Q: A phenylalanine on one helix of the bacterial mRNA interferase YafQ lies among a cluster of hydrophobic side chains from a 78-residue minibinder. What holds the pair together?

The YafQ target, possibly a single domain, is: MRITDTQATKLFLYITMLLKNEALPKIARDHSLQGEWIDFREFHIGGDTLVIYKTNDQNVYLARVGSHAQLFK

The starting binder is: QVYSMRKSLASEYDEVARRVLAAGDRGARIIARFFRDNPGHMPMEVEPLPGVTEAEARESAAIFARMLLGVTDEELAQ

In silico complex, binder last:
């Protein structure tokens, strides 16, 4: 999958906020997931592209990057 | 597909984030240089989720580097 320079910048900035235990900005539409992705969250980096992730006290885990259609049936 | 990034590295990422915000349209290039110059910060330290092999983890890191850094296959194969 290919993302734009702007999307890559947002991806890096949001990861940095997560590493700092800071809330993501409203435009990221960060929220929890359900079903097979219980315990994961998603945020958006522009266009139709979103990131599935989770965190604990030590790490941020990035599980998937893609469009909603690519990541969900 | 899965990257694990340690929160103990937050201050290094934050320094880069400040430079990225100041650079505007060149932010992705600054990110690319950061990972190239600081291999210990590569998001290739992957803690596998169940069912993810080491080979799949390395492939995901390579895809991430290509997408984020704009690095060619030749540069990745070094």
């Amino acid at each position: 999958m290919r993302i734009t320079d702007t999307q890559a910048t947002k991806l890096f900035l949001y990861i940095t906020m997560l590493l700092k235990n800071e809330a993501l900005p409203k435009i990221a539409r960060d929220h929890s997931l359900q079903g097979e992705w219980i315990d994961f969250r998603e945020f958006h980096i522009g266009g139709d592209t979103l990131v599935i992730y989770k965190t604990n006290d030590q790490n941020v885990y990035l599980a998937r990057v893609g469009s909603h259609a690519q990541l969900f049936k | 597909q899965v990257y694990s990034m340690r929160k103990s590295l937050a201050s290094e990422y934050d320094e880069v984030a400040r430079r990225v915000l100041a650079a505007g349209d060149r932010g992705a290039r600054i990110i690319a240089r950061f990972f190239r110059d600081n291999p210990g910060h590569m998001p290739m330290e992957v803690e596998p989720l169940p069912g993810v092999t080491e080979a799949e983890a390395r492939e995901s890191a390579a895809i991430f580097a290509r997408m984020l850094l704009g690095v060619t296959d030749e540069e990745l194969a070094q």

A: All structures and binding effects here are computed, not measured. That residue is target Phe12, surrounded by binder Tyr13, Val16, Ile31, Phe34 and Phe35. Binder Asp14 forms a salt bridge with target Lys20, and the binder's first strand pairs with a target strand through backbone hydrogen bonds to target Val60 and Leu62.

Q: Does A10Y+V16Y make the binder bind the target better?

A: No, it is predicted to bind far worse. Both positions are in the binder's first helix, where Ala10 rests against target Leu19 and Lys20, and Val16 against target Phe12. With two tyrosines, the mutant cannot be placed reliably. Crowding is plausible, though either edit could be responsible. The starting design remains the template, the best design so far.

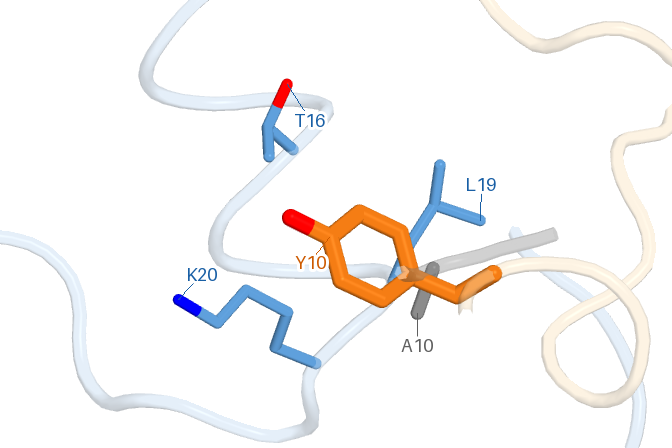
A10Y near target Thr16, Leu19 and Lys20, with the old side chain gray, the new one orange and target residues blue. Throughout, dashed lines are the polar contacts of just the one model drawn; the discussion ignores those that don't recur across predictions.

Q: Would the binder bind better or worse after R6E?

A: Better, by prediction, so the edit enters the template. This first-strand residue only grazes target Leu19, Gln58 and Asn59 in either form, so its own contacts don't explain the gain. Elsewhere, binder Leu49 now meets target Trp37, and binder Glu56 gains a salt bridge with target Arg64.

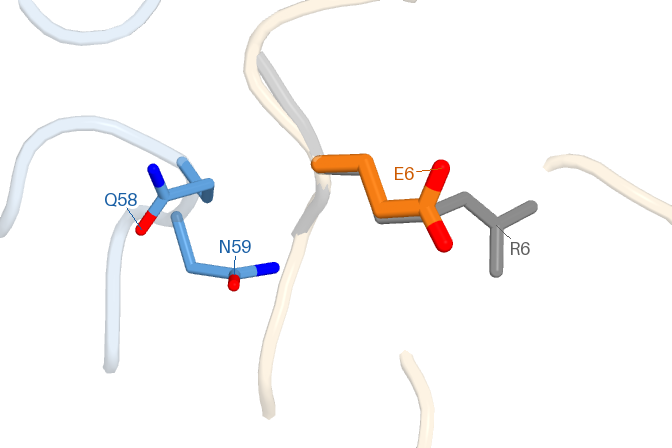
R6E beside target Gln58 and Asn59.

Q: Does A10Q+M67F strengthen binding?

A: No, modelled binding gets much weaker, and the template stands. Binder Gln10 keeps the alanine's contacts with target Leu19 and Lys20. In the binder's third helix, Met67 reaches target Ile3, Ala8 and Leu11, whereas Phe67 retains only Ile3. A rigid ring may follow this surface less well than flexible methionine, but the glutamine could also contribute.

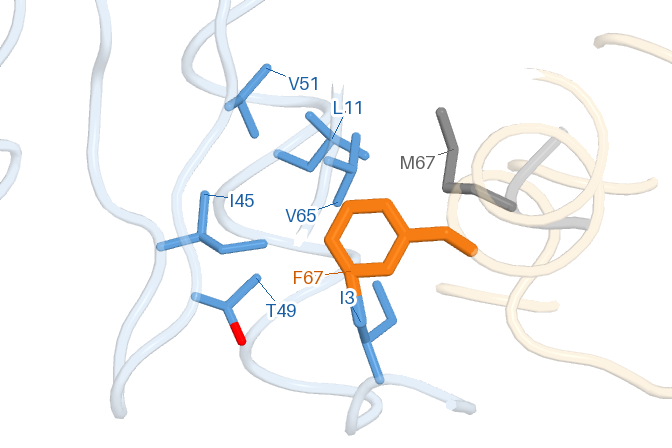
M67F among target Ile3, Leu11, Ile45 and Val65, with the old binder overlaid on the new pose.

Q: Suppose I introduce V16M+F64Q. What happens to binding?

A: It is expected to decrease sharply, so neither edit is kept. Binder Met16 still touches target Phe12. Binder Phe64, in the third helix, lies against target Leu11, Leu62, Arg64 and Val65, but Gln64 merely brushes target Thr9 and Leu13, and the binder shifts. Taking an aromatic ring out of a largely hydrophobic patch seems the likelier cause, although the edits aren't separated.

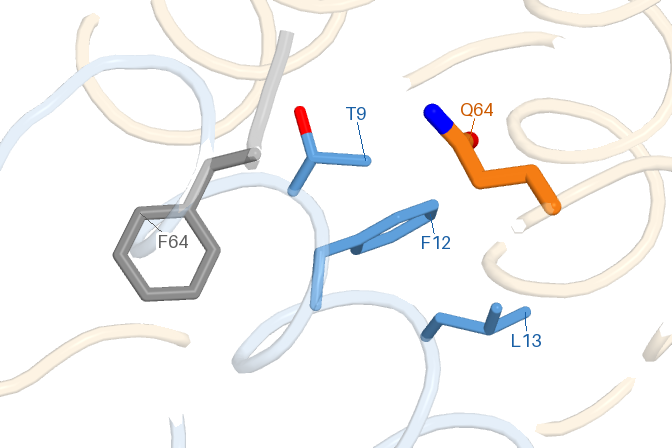
F64Q with target Thr9, Phe12 and Leu13, the old binder superimposed on the new pose.

Q: In which direction does S60D+I63M push binding?

A: Upward in the predictions, and both third-helix edits join the template. Binder Ser60 hydrogen-bonds to target Arg64 and the backbone of target Val65; Asp60 touches both and forms a salt bridge with the arginine. Binder Met63 keeps the isoleucine's contacts with target Ile3 and Val65, though not Met1. Meanwhile, binder Glu56 loses its bridge to target Arg64. Aspartate may be a better-placed partner for that positive charge, but the gain belongs to the pair.

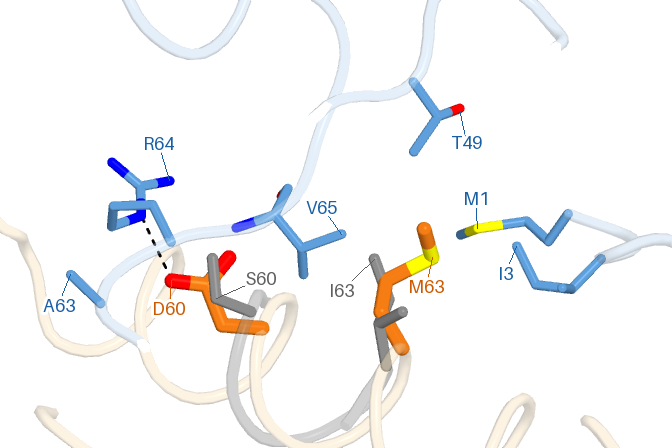
S60D and I63M with target Met1, Ile3, Arg64 and Val65.

Q: Is the K7R mutant predicted to strengthen or weaken binding?

A: Neither; predicted binding stays about the same, and the template keeps Lys7. At the start of the binder's first helix, this lysine hydrogen-bonds to target Asn21 and the backbone of target Asn56. Arginine gives up the former, keeps the latter and adds bonds to the backbone of target Leu18 and Leu19. It looks like an even trade between long, positive side chains.

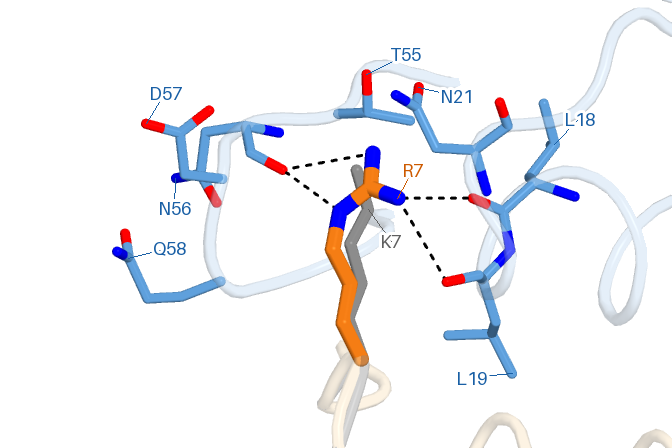
K7R near target Leu18, Leu19, Asn21, Asn56 and Gln58.

Q: Does A17L make the binder bind better?

A: No, it is computed to bind worse, so alanine stays. In the binder's first helix, Ala17 touches target Thr16. Leucine also reaches target Phe12 and Leu13, but binder Val20 and Leu21 both lose contact with that Leu13. The larger side chain seems to gain its contacts at its neighbours' expense.

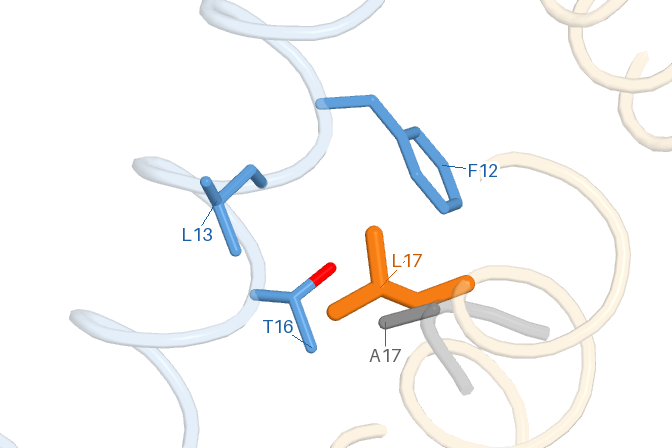
A17L against target Phe12, Leu13 and Thr16.

Q: Would binding be better or worse after S4R+M5L?

A: Better, as modelled, and these first-strand edits are carried forward. Binder Ser4 touches target Tyr61, while the longer Arg4 reaches target Asn59 too. Binder Leu5 preserves the backbone hydrogen bond to target Val60 but loses methionine's packing against target Ile15, Val60 and Leu62. Binder Pro43 also picks up target Leu62. With contacts both gained and lost, the source of the improvement is unclear.

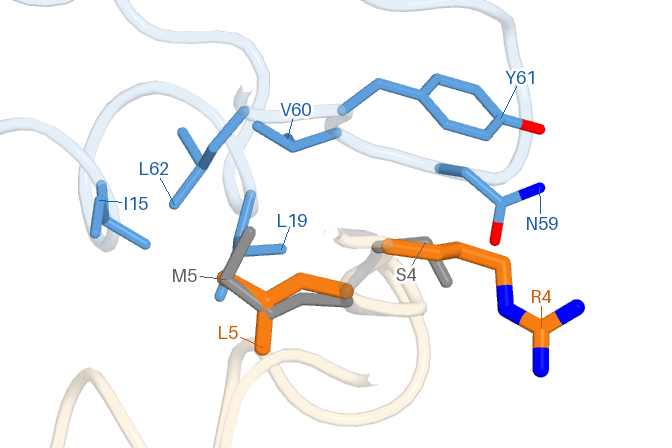
S4R and M5L alongside target Ile15, Asn59, Val60, Tyr61 and Leu62.

Q: Does Y13F+P43T strengthen binding to the target?

A: Yes, it is predicted to, and this mutant becomes the template. In the binder's first helix, Phe13 meets target Phe12, Ile15, Thr16 and Leu19 just as tyrosine does, suggesting that this mostly nonpolar patch has no need of the hydroxyl. In the binder's second strand, Thr43 loses proline's contact with target Leu62, which binder Leu5 now touches. Binder Glu47 also gains a salt bridge with target Lys54. Neither edit can be credited alone.

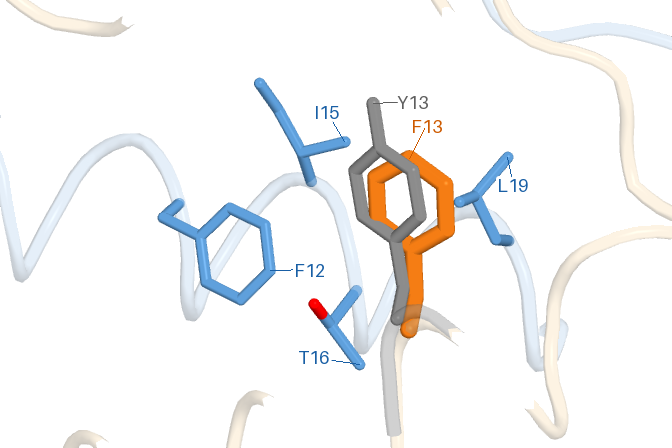
Y13F facing target Phe12, Ile15, Thr16 and Leu19.

Q: If I introduce Y3V+A10D, what happens to binding?

A: Predicted binding falls steeply, leaving the template unchanged. Binder Val3 keeps the first strand's backbone hydrogen bond to target Leu62. Binder Asp10 loses alanine's hold on target Leu19 and Lys20, and binder Phe34 parts from target Phe12. A charge beside the leucine may be costly despite the nearby lysine, though losing the tyrosine could matter too.

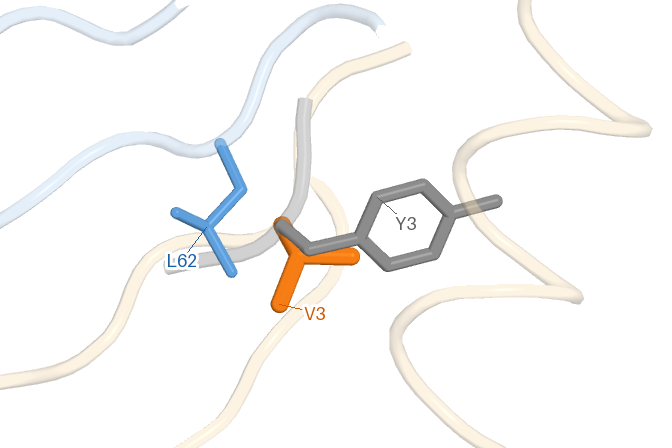
Y3V next to target Leu62.

Q: Which way does E56D+D60S push binding?

A: Far downward, by prediction, so both edits are dropped. In the template's third helix, Glu56 now pairs with target Lys73 and Asp60 with target Arg64. Neither replacement holds a lasting contact, and the binder moves. Plausibly the shorter Asp56 cannot reach its partner, while Ser60 has no charge to offer.

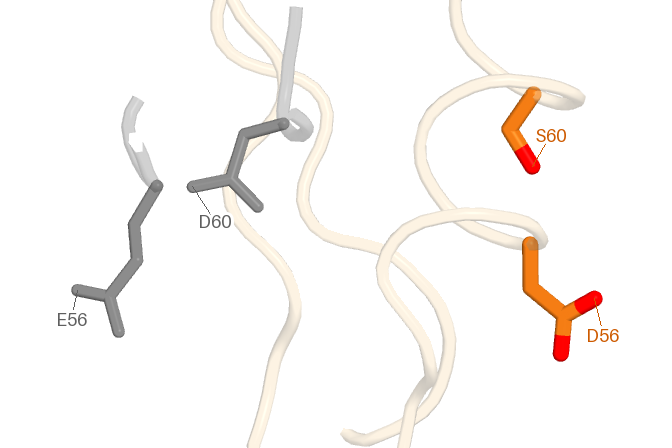
E56D and D60S, with the old binder overlaid on the new pose and no target residue near enough to draw.

Q: Is F13P+E47D predicted to strengthen or weaken binding?

A: It is predicted to weaken it greatly, and the template stays. No dependable bound arrangement emerges, so the new contacts are unknown. Proline removes the binder's Phe13 ring from the patch around target Phe12 and may distort the first helix. Shortening binder Glu47, in a loop, could also break its salt bridge with target Lys54.

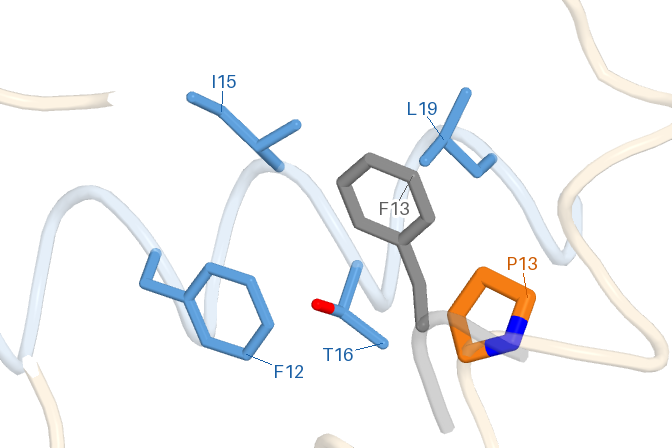
F13P with target Phe12, Ile15, Thr16 and Leu19.

Q: Does L49K make the binder hold the target better?

A: No, computed binding is far worse, so leucine is retained. From a binder loop, Leu49 nestles against target Trp37, Phe40 and Ala63. Lysine loses those contacts and brings a positive charge near target Arg64, while binder Pro50 and Val52 also let go of target Trp37. Lost hydrophobic packing and charge repulsion probably act together.

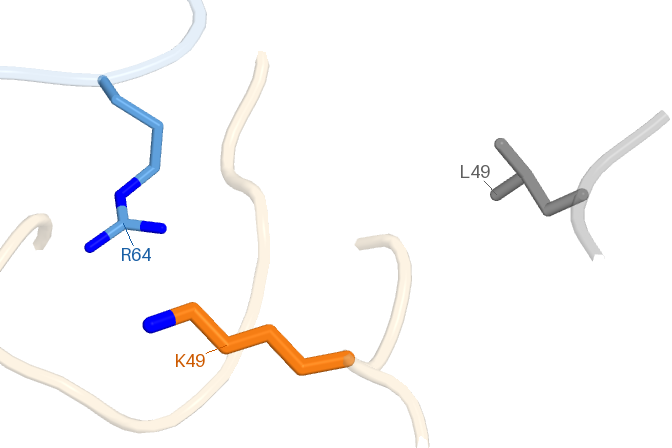
L49K near target Arg64, with the old binder superimposed on the new pose.

Q: Would the binder do better or worse after Y3S+E56D?

A: Much worse, the predictions suggest, and neither edit is adopted. In the template, binder Tyr3 makes a backbone hydrogen bond with target Leu62 and binder Glu56 pairs with target Lys73; the mutant has no trustworthy placement to compare. Both mutants containing E56D fare badly, but so do both that replace Tyr3, so the cause is unresolved.

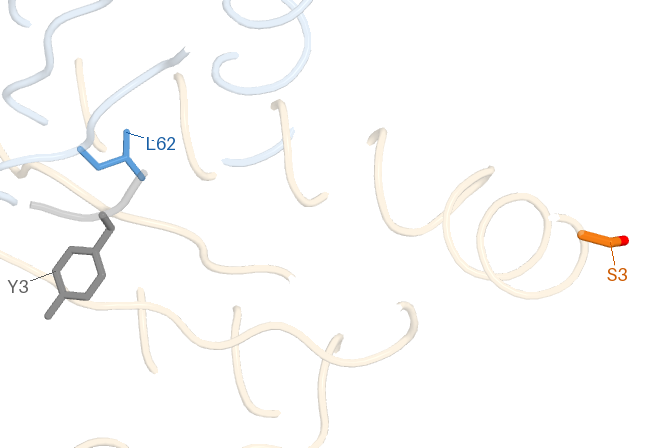
Y3S beside target Leu62, with the mutant overlaid on the template's pose.

Q: Does I31V+M67I strengthen binding?

A: No, modelled binding stays about the same, as does the template. Val31, in the binder's second helix, still touches target Phe12. Binder Ile67 keeps target Ala8 and Leu11 and adds Gln7, while giving up methionine's contacts with target Ile3, Ile45 and Val65. These aliphatic replacements apparently preserve enough hydrophobic packing.

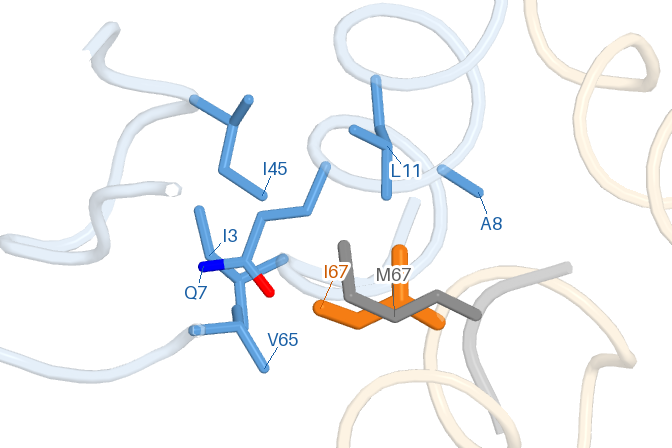
M67I among target Ile3, Gln7, Ala8, Leu11, Ile45 and Val65.

Q: Say I introduce E6S. What happens to binding?

A: It is expected to stay put, and the template keeps Glu6. Serine, like glutamate, only skims target Leu19, Gln58 and Asn59, and binder Met63 and Met67 lose contact with target Ile3 at no evident cost. This suggests that the earlier R6E gain owes more to removing arginine than to adding a negative charge.

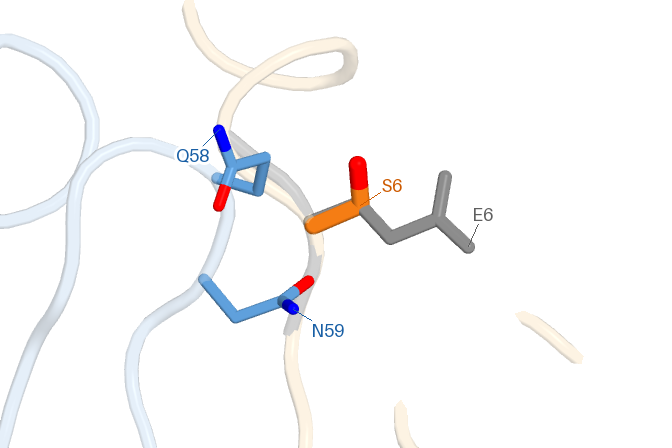
E6S beside target Gln58 and Asn59.

Q: Which design comes out best overall?

A: The one carrying S4R+M5L+R6E+Y13F+P43T+S60D+I63M. It is predicted to bind far better than the start, with a confidently modelled interface.

Its sequence is: QVYRLEKSLASEFDEVARRVLAAGDRGARIIARFFRDNPGHMTMEVEPLPGVTEAEAREDAAMFARMLLGVTDEELAQ

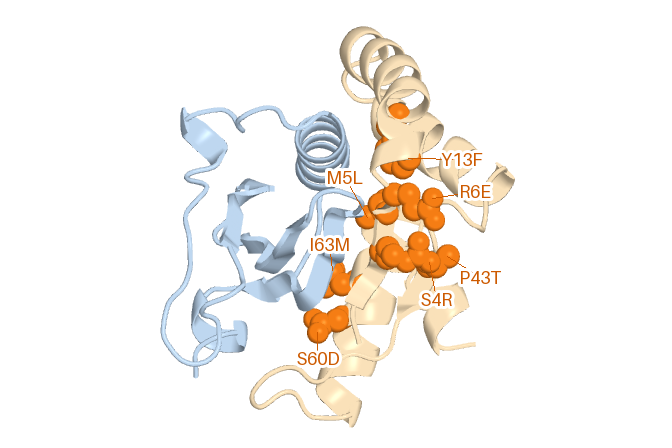
The whole final complex, with the target pale blue, the binder pale orange and side chains that differ from the start as orange spheres.

Q: What does this target want from a binder?

A: The predictions favor hydrophobic cover around target Phe12, supplied by binder Phe13, Val16, Val20, Ile31, Phe34 and Phe35, with small alanines at binder positions 10 and 17. They also favor binder Leu49 against target Trp37 and Phe40, and nonpolar side chains at binder positions 63, 64 and 67 over target Ile3, Leu11 and Val65.

Around that packing, the favored design pairs binder Asp14, Glu47, Glu56 and Asp60 with target Lys20, Lys54, Lys73 and Arg64, respectively. It keeps strand pairing through binder positions 3 and 5, and a long, positive hydrogen-bond donor at 7.

On the binder, the predictions most directly disfavor lysine at 49, leucine at 17 and arginine at 6. Less certainly, because the edits come in pairs, they argue against bulk or charge at 10, proline at 13, glutamine at 64, a ring at 67, replacing Tyr3, and shortening or removing the acids that reach the target's positive charges.